Designing a minibinder for an AIG2-like protein

How does a small protein hold on to a surface that mixes oily side chains, charged groups and exposed backbone? Covering the oily parts releases water, but each polar group buried along the way needs a new partner. Our target is a gamma-glutamylcyclotransferase AIG2-like domain-containing protein from Candidatus Pelagibacterales, and our binder has 67 residues. Every structure and outcome here is computed, not measured.

The target sequence: MLYFAYGSNLHQKQMKRRCKNSKYIGCYTLKNFKLSFRNYYLGGGVADIEKKQNSFVLGAIYKITKGDEKKLDVYENYPVTYIKKYFTLNGTKVMYYYMPKKTKHFPPSKRYLNIIIQGYKDCGYRDSLIVISKNKKIKVK

The starting binder: MNLNDEGLTREERRELTRIRAAQFLHLLAAGGEPDAAAALEELERDPETTEVEIELDDGIVIRFVIR

The predicted pose of the binder on its target:
């Protein structure tokens, strides 16, 4: 089955560790959704998506087995914290997790944010004109 | 591989790159980076923007090239 990841599972190495039989298909920009960070438990904000006209969510699509899905369900605390919805991509259903409780924004931890940033780098380097540089000496003129 | 890019014109690919830069800036703003919201507003205001640059707290500079 196809699975759309927009949070920590954008990080391809992490997704492979969680779901050893998963296959990365590609990155995908989902139209008319927005990314939010919602308060859940004692941690920082966790990623969620909801419909929002003229907004976009960058994610990754993986092919996963039923065994992979069962592991993801445990990680996502399905069906309590997250539940499932589907969208269609070229005639095929794509599953994504979402939070049914739309709590107020709560900022993500730096660690969680950096994992998502790495996932965006994994998507952005080869198919986009987004250039990311690491420069230890800033504003050298 | 980017699954949105098949069959796109050059202008559609450029717009997709712009959207991805905007999403990245939105993520940084959600994480509390002080200049990210302003950079996002500027990117959204000027469709002809070809580059956006932002400095993170740890001294890493991210440069988005939209062409």

Each mutant is made from, and compared with, the best design so far, called the parent sequence. Residues belong to the binder unless marked as the target's.

Q: What does Glu33Gln do to affinity for the target?

A: It raises predicted affinity, and this mutant becomes the parent sequence. The loop residue trades a light touch on target Lys110 for one on target Leu113. Elsewhere, Gln23 gains a hydrogen bond to the backbone of target Phe56, and Leu28 meets target Ile117. Removing the charge may let the neighbouring helix settle more closely.

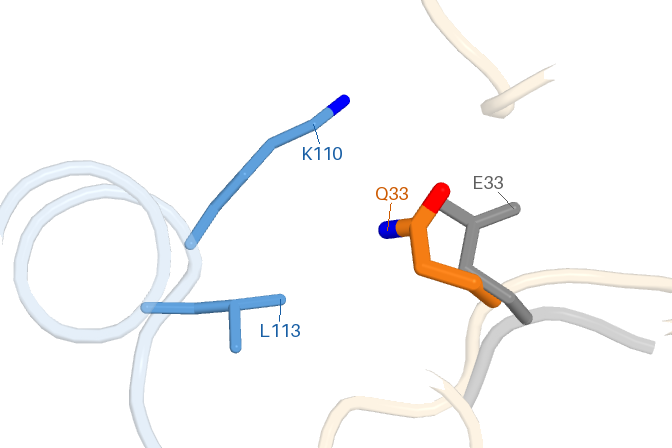
Glu33Gln beside target Lys110 and Leu113, with the old side chain gray, the new one orange and target residues blue. In every panel, a dashed line is a polar contact in that particular model; the text counts only contacts that most of the models share.

Q: Would Asn2Gly with Phe24Ser tighten or loosen the grip?

A: Loosen it greatly, the prediction says, leaving no reliable bound arrangement. In the parent sequence, Asn2 rests on target Cys27, while Phe24, in the first helix, covers target Ile117 and Tyr120. Losing that ring is a plausible cause, though glycine may also slacken the opening loop.

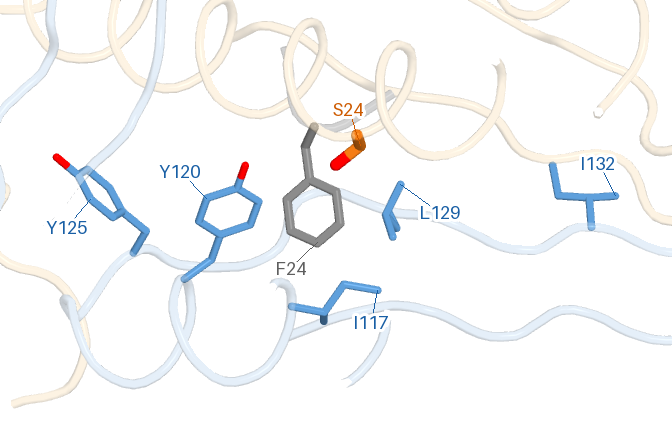
Phe24Ser with target Ile117, Tyr120 and Leu129.

Q: Should Asn4Asp go into an affinity-maturation round?

A: No; it is predicted to undermine binding. Aspartate keeps this loop position's contacts with target Tyr28 and Thr29 and even adds a hydrogen bond to the latter, while Asn2 leaves target Cys27. These contacts do not readily explain the decline.

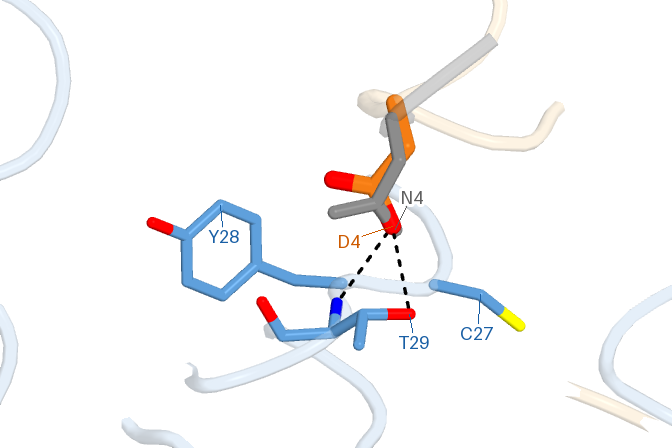
Asn4Asp with target Cys27, Tyr28 and Thr29.

Q: Suppose we can afford only mutants that improve binding. Does Leu3Asn with Val65Ala qualify?

A: It doesn't; predicted binding falls steeply, and the binder cannot be placed with certainty. Leu3 had nestled among target Ile25, Gly26, Cys27, Tyr28 and Ile61, and Val65, in the second strand, lay against target Leu129. Both changes remove hydrophobic surface, so either could be responsible.

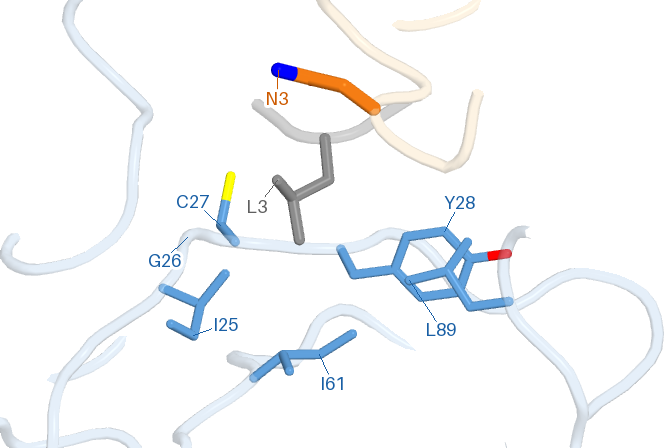
Leu3Asn laid onto the parent's pose, with target Ile25, Tyr28 and Ile61.

Q: How would Leu16Val alter engagement with the target?

A: It weakens modelled engagement severely. Leucine reaches from the first helix to target Thr29, whereas valine finds no lasting partner, and Arg20 loses its hold on target Thr29 and Leu58. Shorter and branched close to the backbone, valine probably offers too little reach and suits the helix less well.

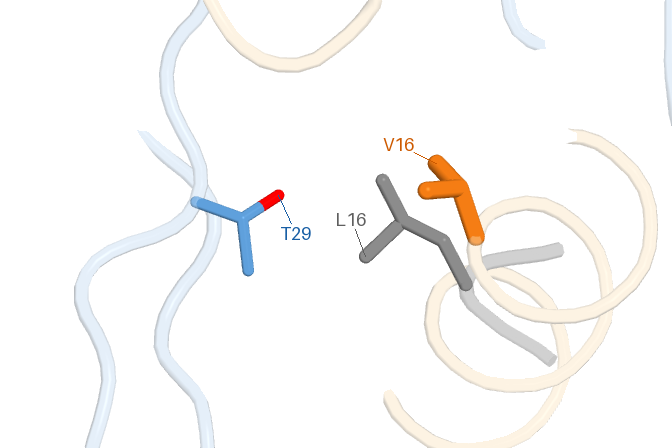
Leu16Val with target Thr29.

Q: What does Leu3His do to affinity?

A: It sharply reduces predicted affinity, and no dependable complex emerges. Position 3 changes alone here, so we can assign the loss to it. Histidine's flat, polar ring presumably fits poorly where leucine lay between target Ile25, Tyr28 and Ile61.

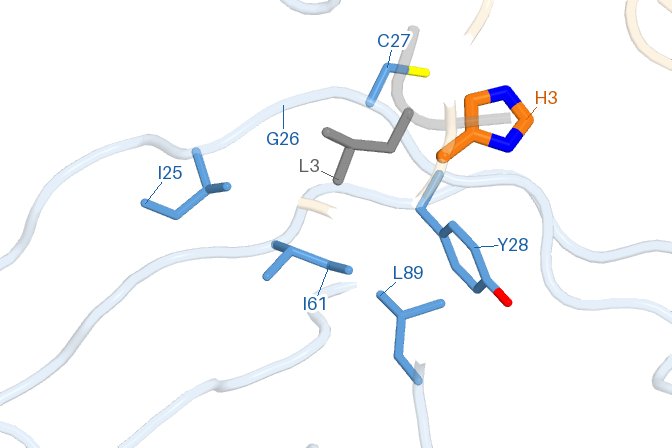
Leu3His with target Ile25, Tyr28 and Ile61.

Q: Would Leu3Glu make the hold tighter or looser?

A: Far looser, by prediction, again without a trustworthy placement. Burying a charge in leucine's hydrophobic niche should be costly, and it may also unseat this residue's backbone hydrogen bond with target Cys27.

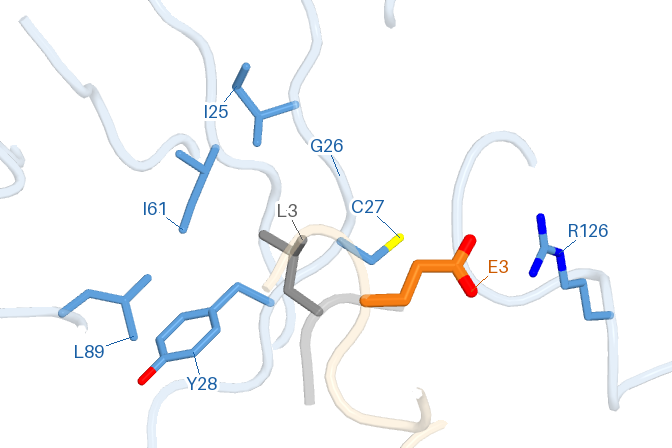
Leu3Glu with target Ile25, Cys27, Ile61 and Arg126.

Q: Is Asn2Ile with Phe24Leu worth taking forward?

A: No; computed binding declines. Ile2 only grazes target Cys27, and Leu24 merely brushes target Tyr120 and Leu129, giving up the ring's contact with target Ile117. Met1 and Leu3 also lose contacts. Leucine may be too small to replace the ring, but the disturbed opening loop could matter as much.

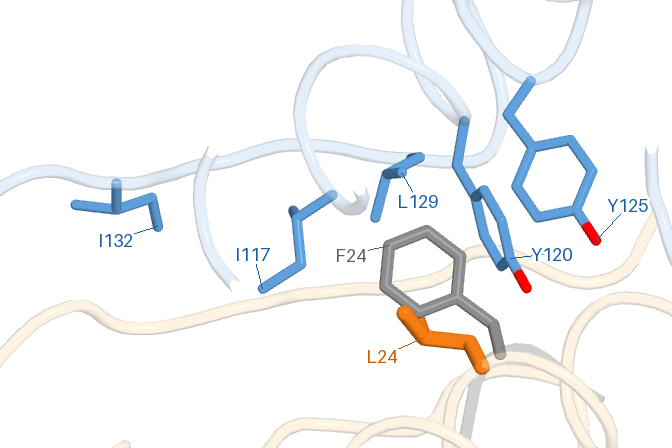
Phe24Leu with target Ile117, Tyr120 and Leu129.

Q: If only gains in binding count, does Asp5His with Gly59Thr make the cut?

A: It doesn't; predicted binding drops a long way. Loop position 5 has no stable partner before or after. Thr59, in the second strand, adds hydrogen bonds with target Ser133 and Lys134, but Arg20 and Gln23 lose theirs to target Thr29 and Phe56. The strand may be gaining at the helix's expense.

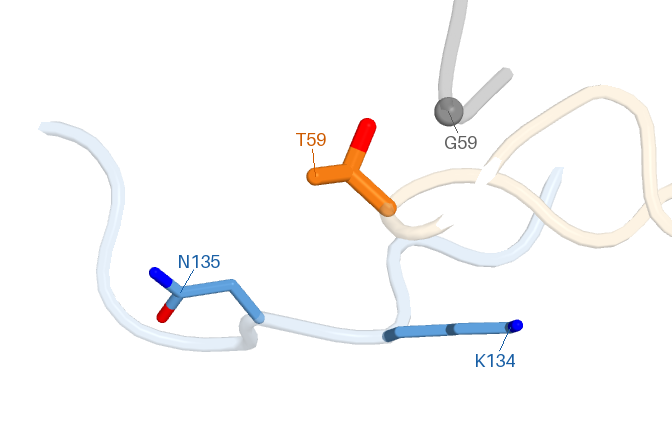
Gly59Thr with target Lys134 and Asn135.

Q: How does engagement respond to Leu16Arg with Gly31Ala?

A: It weakens in the model. Alanine's methyl group, late in the first helix, sits more snugly against target Pro108 and Leu113. However, Arg16 lacks leucine's contact with target Thr29, and Arg20 loses its hydrogen bond there. The resemblance to Leu16Val suggests position 16 as the cause, without proving it.

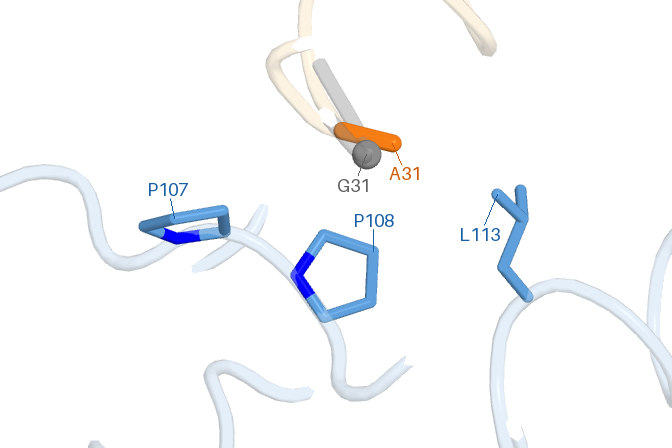
Gly31Ala with target Pro107, Pro108 and Leu113.

Q: What happens to affinity with Met1Ile and Asn2Gln?

A: Predicted affinity goes down. Both residues leave target Cys27, Ile1 for target Leu2 and Leu89, and Gln2 for target Asn90. Leu3 loses its backbone bond and its contacts with target Tyr28 and Ile61, so the new partners seem to draw the loop out of its seat.

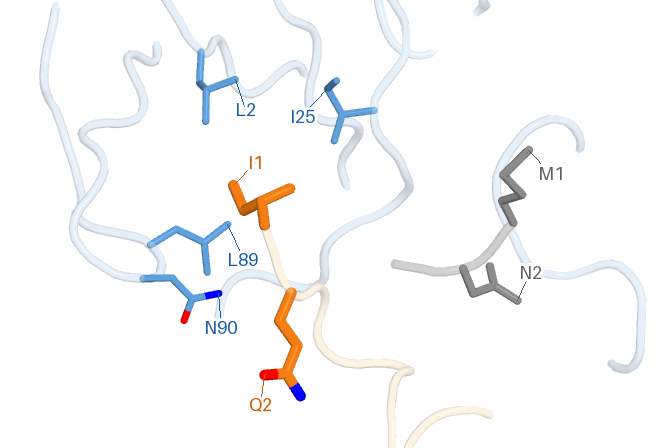
Met1Ile and Asn2Gln, the old binder laid onto the new pose, with target Leu2, Leu89 and Asn90.

Q: Would Gln23Ala with Ala30Val tighten or loosen the grip?

A: Tighten it greatly, by prediction, and this mutant becomes the parent sequence. Ala23 gives up a hydrogen bond yet still lies against target Phe56 and Leu58. Val30 offers a larger hydrophobic group to target Phe37, and between the two, Leu27 gains target Leu35. The helix probably fits more closely, though we cannot divide the credit.

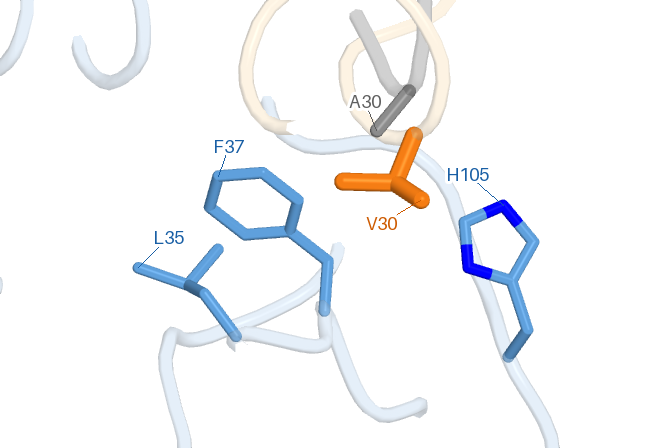
Ala30Val with target Leu35, Phe37 and His105.

Q: Does Arg20Gln with Leu27Ala belong in a maturation round?

A: No; it is expected to damage binding badly. Gln20 preserves arginine's contacts. Leu27, though, had filled a hollow lined by target Leu35, Phe37, Leu113, Ile116 and Tyr120, and alanine only skims the first two. The emptied hollow is the likelier explanation.

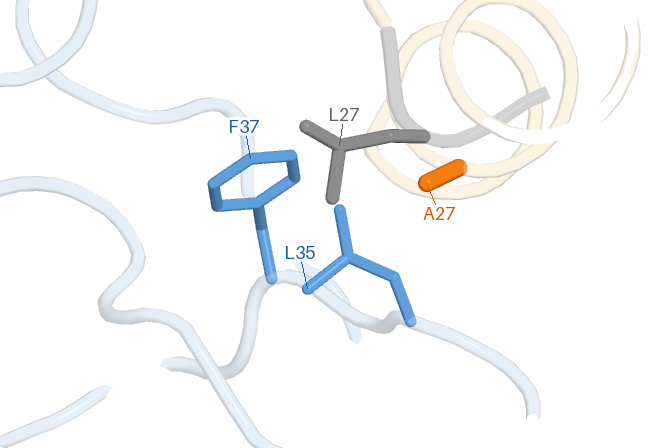
Leu27Ala, the old binder laid onto the new pose, with target Leu35 and Phe37.

Q: On a budget reserved for improvements, does Met1Gln earn a place?

A: It doesn't; predicted binding is about level, so the parent sequence stays. Position 1 bonds to target Cys27 backbone to backbone, which glutamine can do just as methionine does.

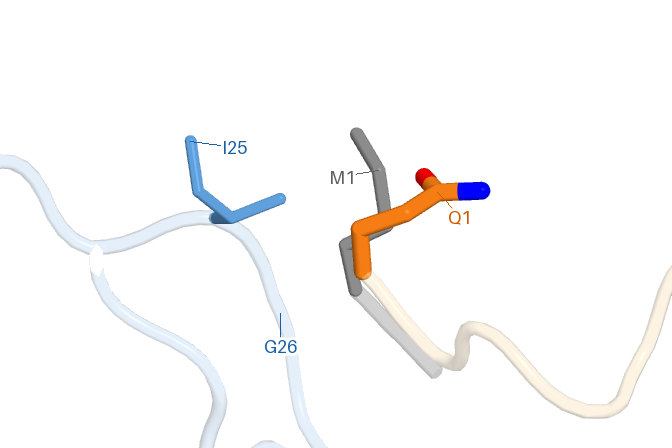
Met1Gln with target Ile25 and Gly26.

Q: How would Met1Arg affect engagement?

A: It leaves modelled engagement essentially unchanged, and Met1 is kept. The same backbone bond to target Cys27 survives the added charge, suggesting that this side chain matters little provided the loop stays seated.

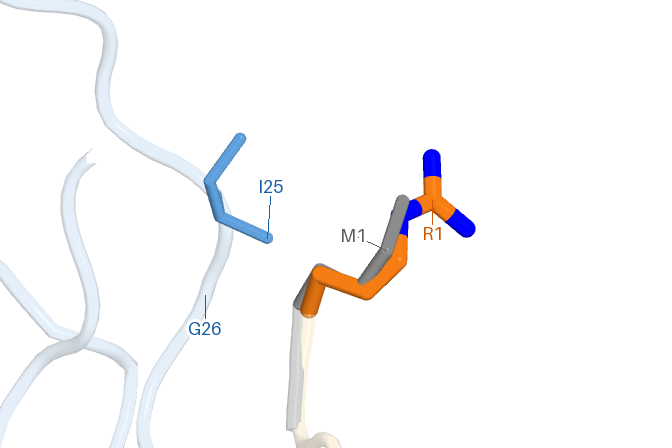
Met1Arg with target Ile25 and Gly26.

Q: What do Val30Ser and Arg63Pro together do to affinity?

A: They cut predicted affinity drastically. Ser30 still meets target Phe37, and position 63 swaps a faint contact with target Ile130 for one with target Leu129. But the binder shifts, and Asp57 loses its salt bridge to target Lys110. Serine is less hydrophobic than valine, and proline can disrupt a strand, so both may contribute.

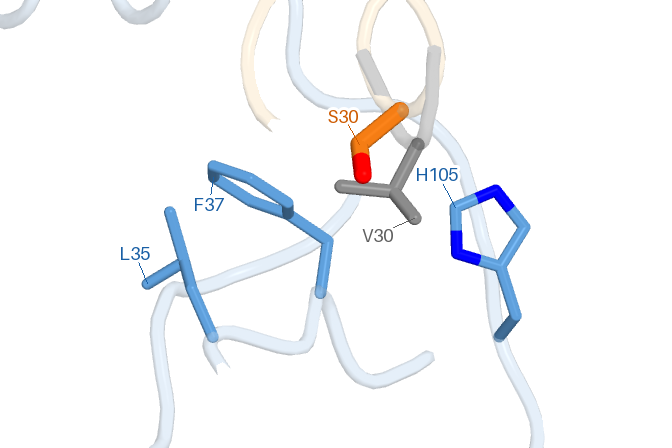
Val30Ser with target Leu35, Phe37 and His105.

Q: Would Arg20Gln alone tighten or loosen the hold?

A: Likely neither; predicted binding is about the same, and Arg20 is kept. Glutamine retains the hydrogen bond to target Thr29 and the contacts with target Leu58 and Tyr125, so the charge seems dispensable. This points to Leu27Ala as the source of the large loss when the two were paired.

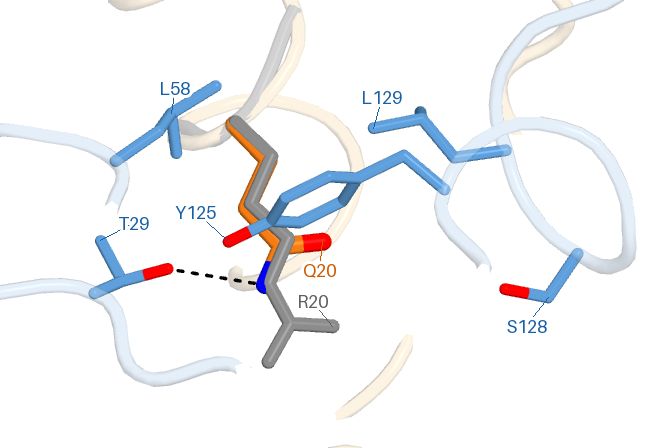
Arg20Gln with target Thr29, Leu58 and Tyr125.

The best design overall carries Gln23Ala, Ala30Val and Glu33Gln, and is predicted to bind far better than the start, with a confidently modelled interface.

Its sequence: MNLNDEGLTREERRELTRIRAAAFLHLLAVGGQPDAAAALEELERDPETTEVEIELDDGIVIRFVIR

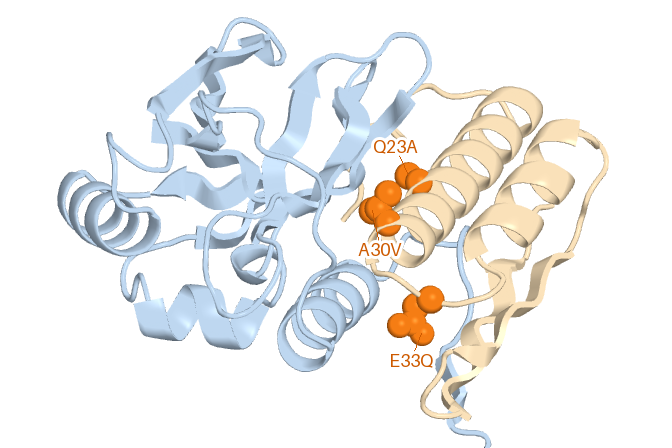
The final complex, with the target pale blue, the binder pale orange and side chains that differ from the start as orange spheres.

So what does this target want? The predictions favor two hydrophobic anchors: Leu3, beside a backbone pairing with target Cys27, and Leu27, in the hollow around target Phe37 and Tyr120. Along the helix they favor an aromatic ring at 24, a small side chain at 23 and valine at 30, although those lessons come from paired changes. Position 20 can be arginine or glutamine, each bonding to target Thr29, and neutral amides are preferred to acids at 4 and 33. Leucine is favored at 16, even though it is not among the final design's main contacts. Asp57's salt bridge to target Lys110 and Val61's backbone bond to target Ser133 extend the modelled interface.

The predictions argue against polar residues at 3, against shortening 16 or 27, and, less certainly, against proline in the second strand. They also disfavor new contacts that come at the cost of those made by the opening loop or the first helix.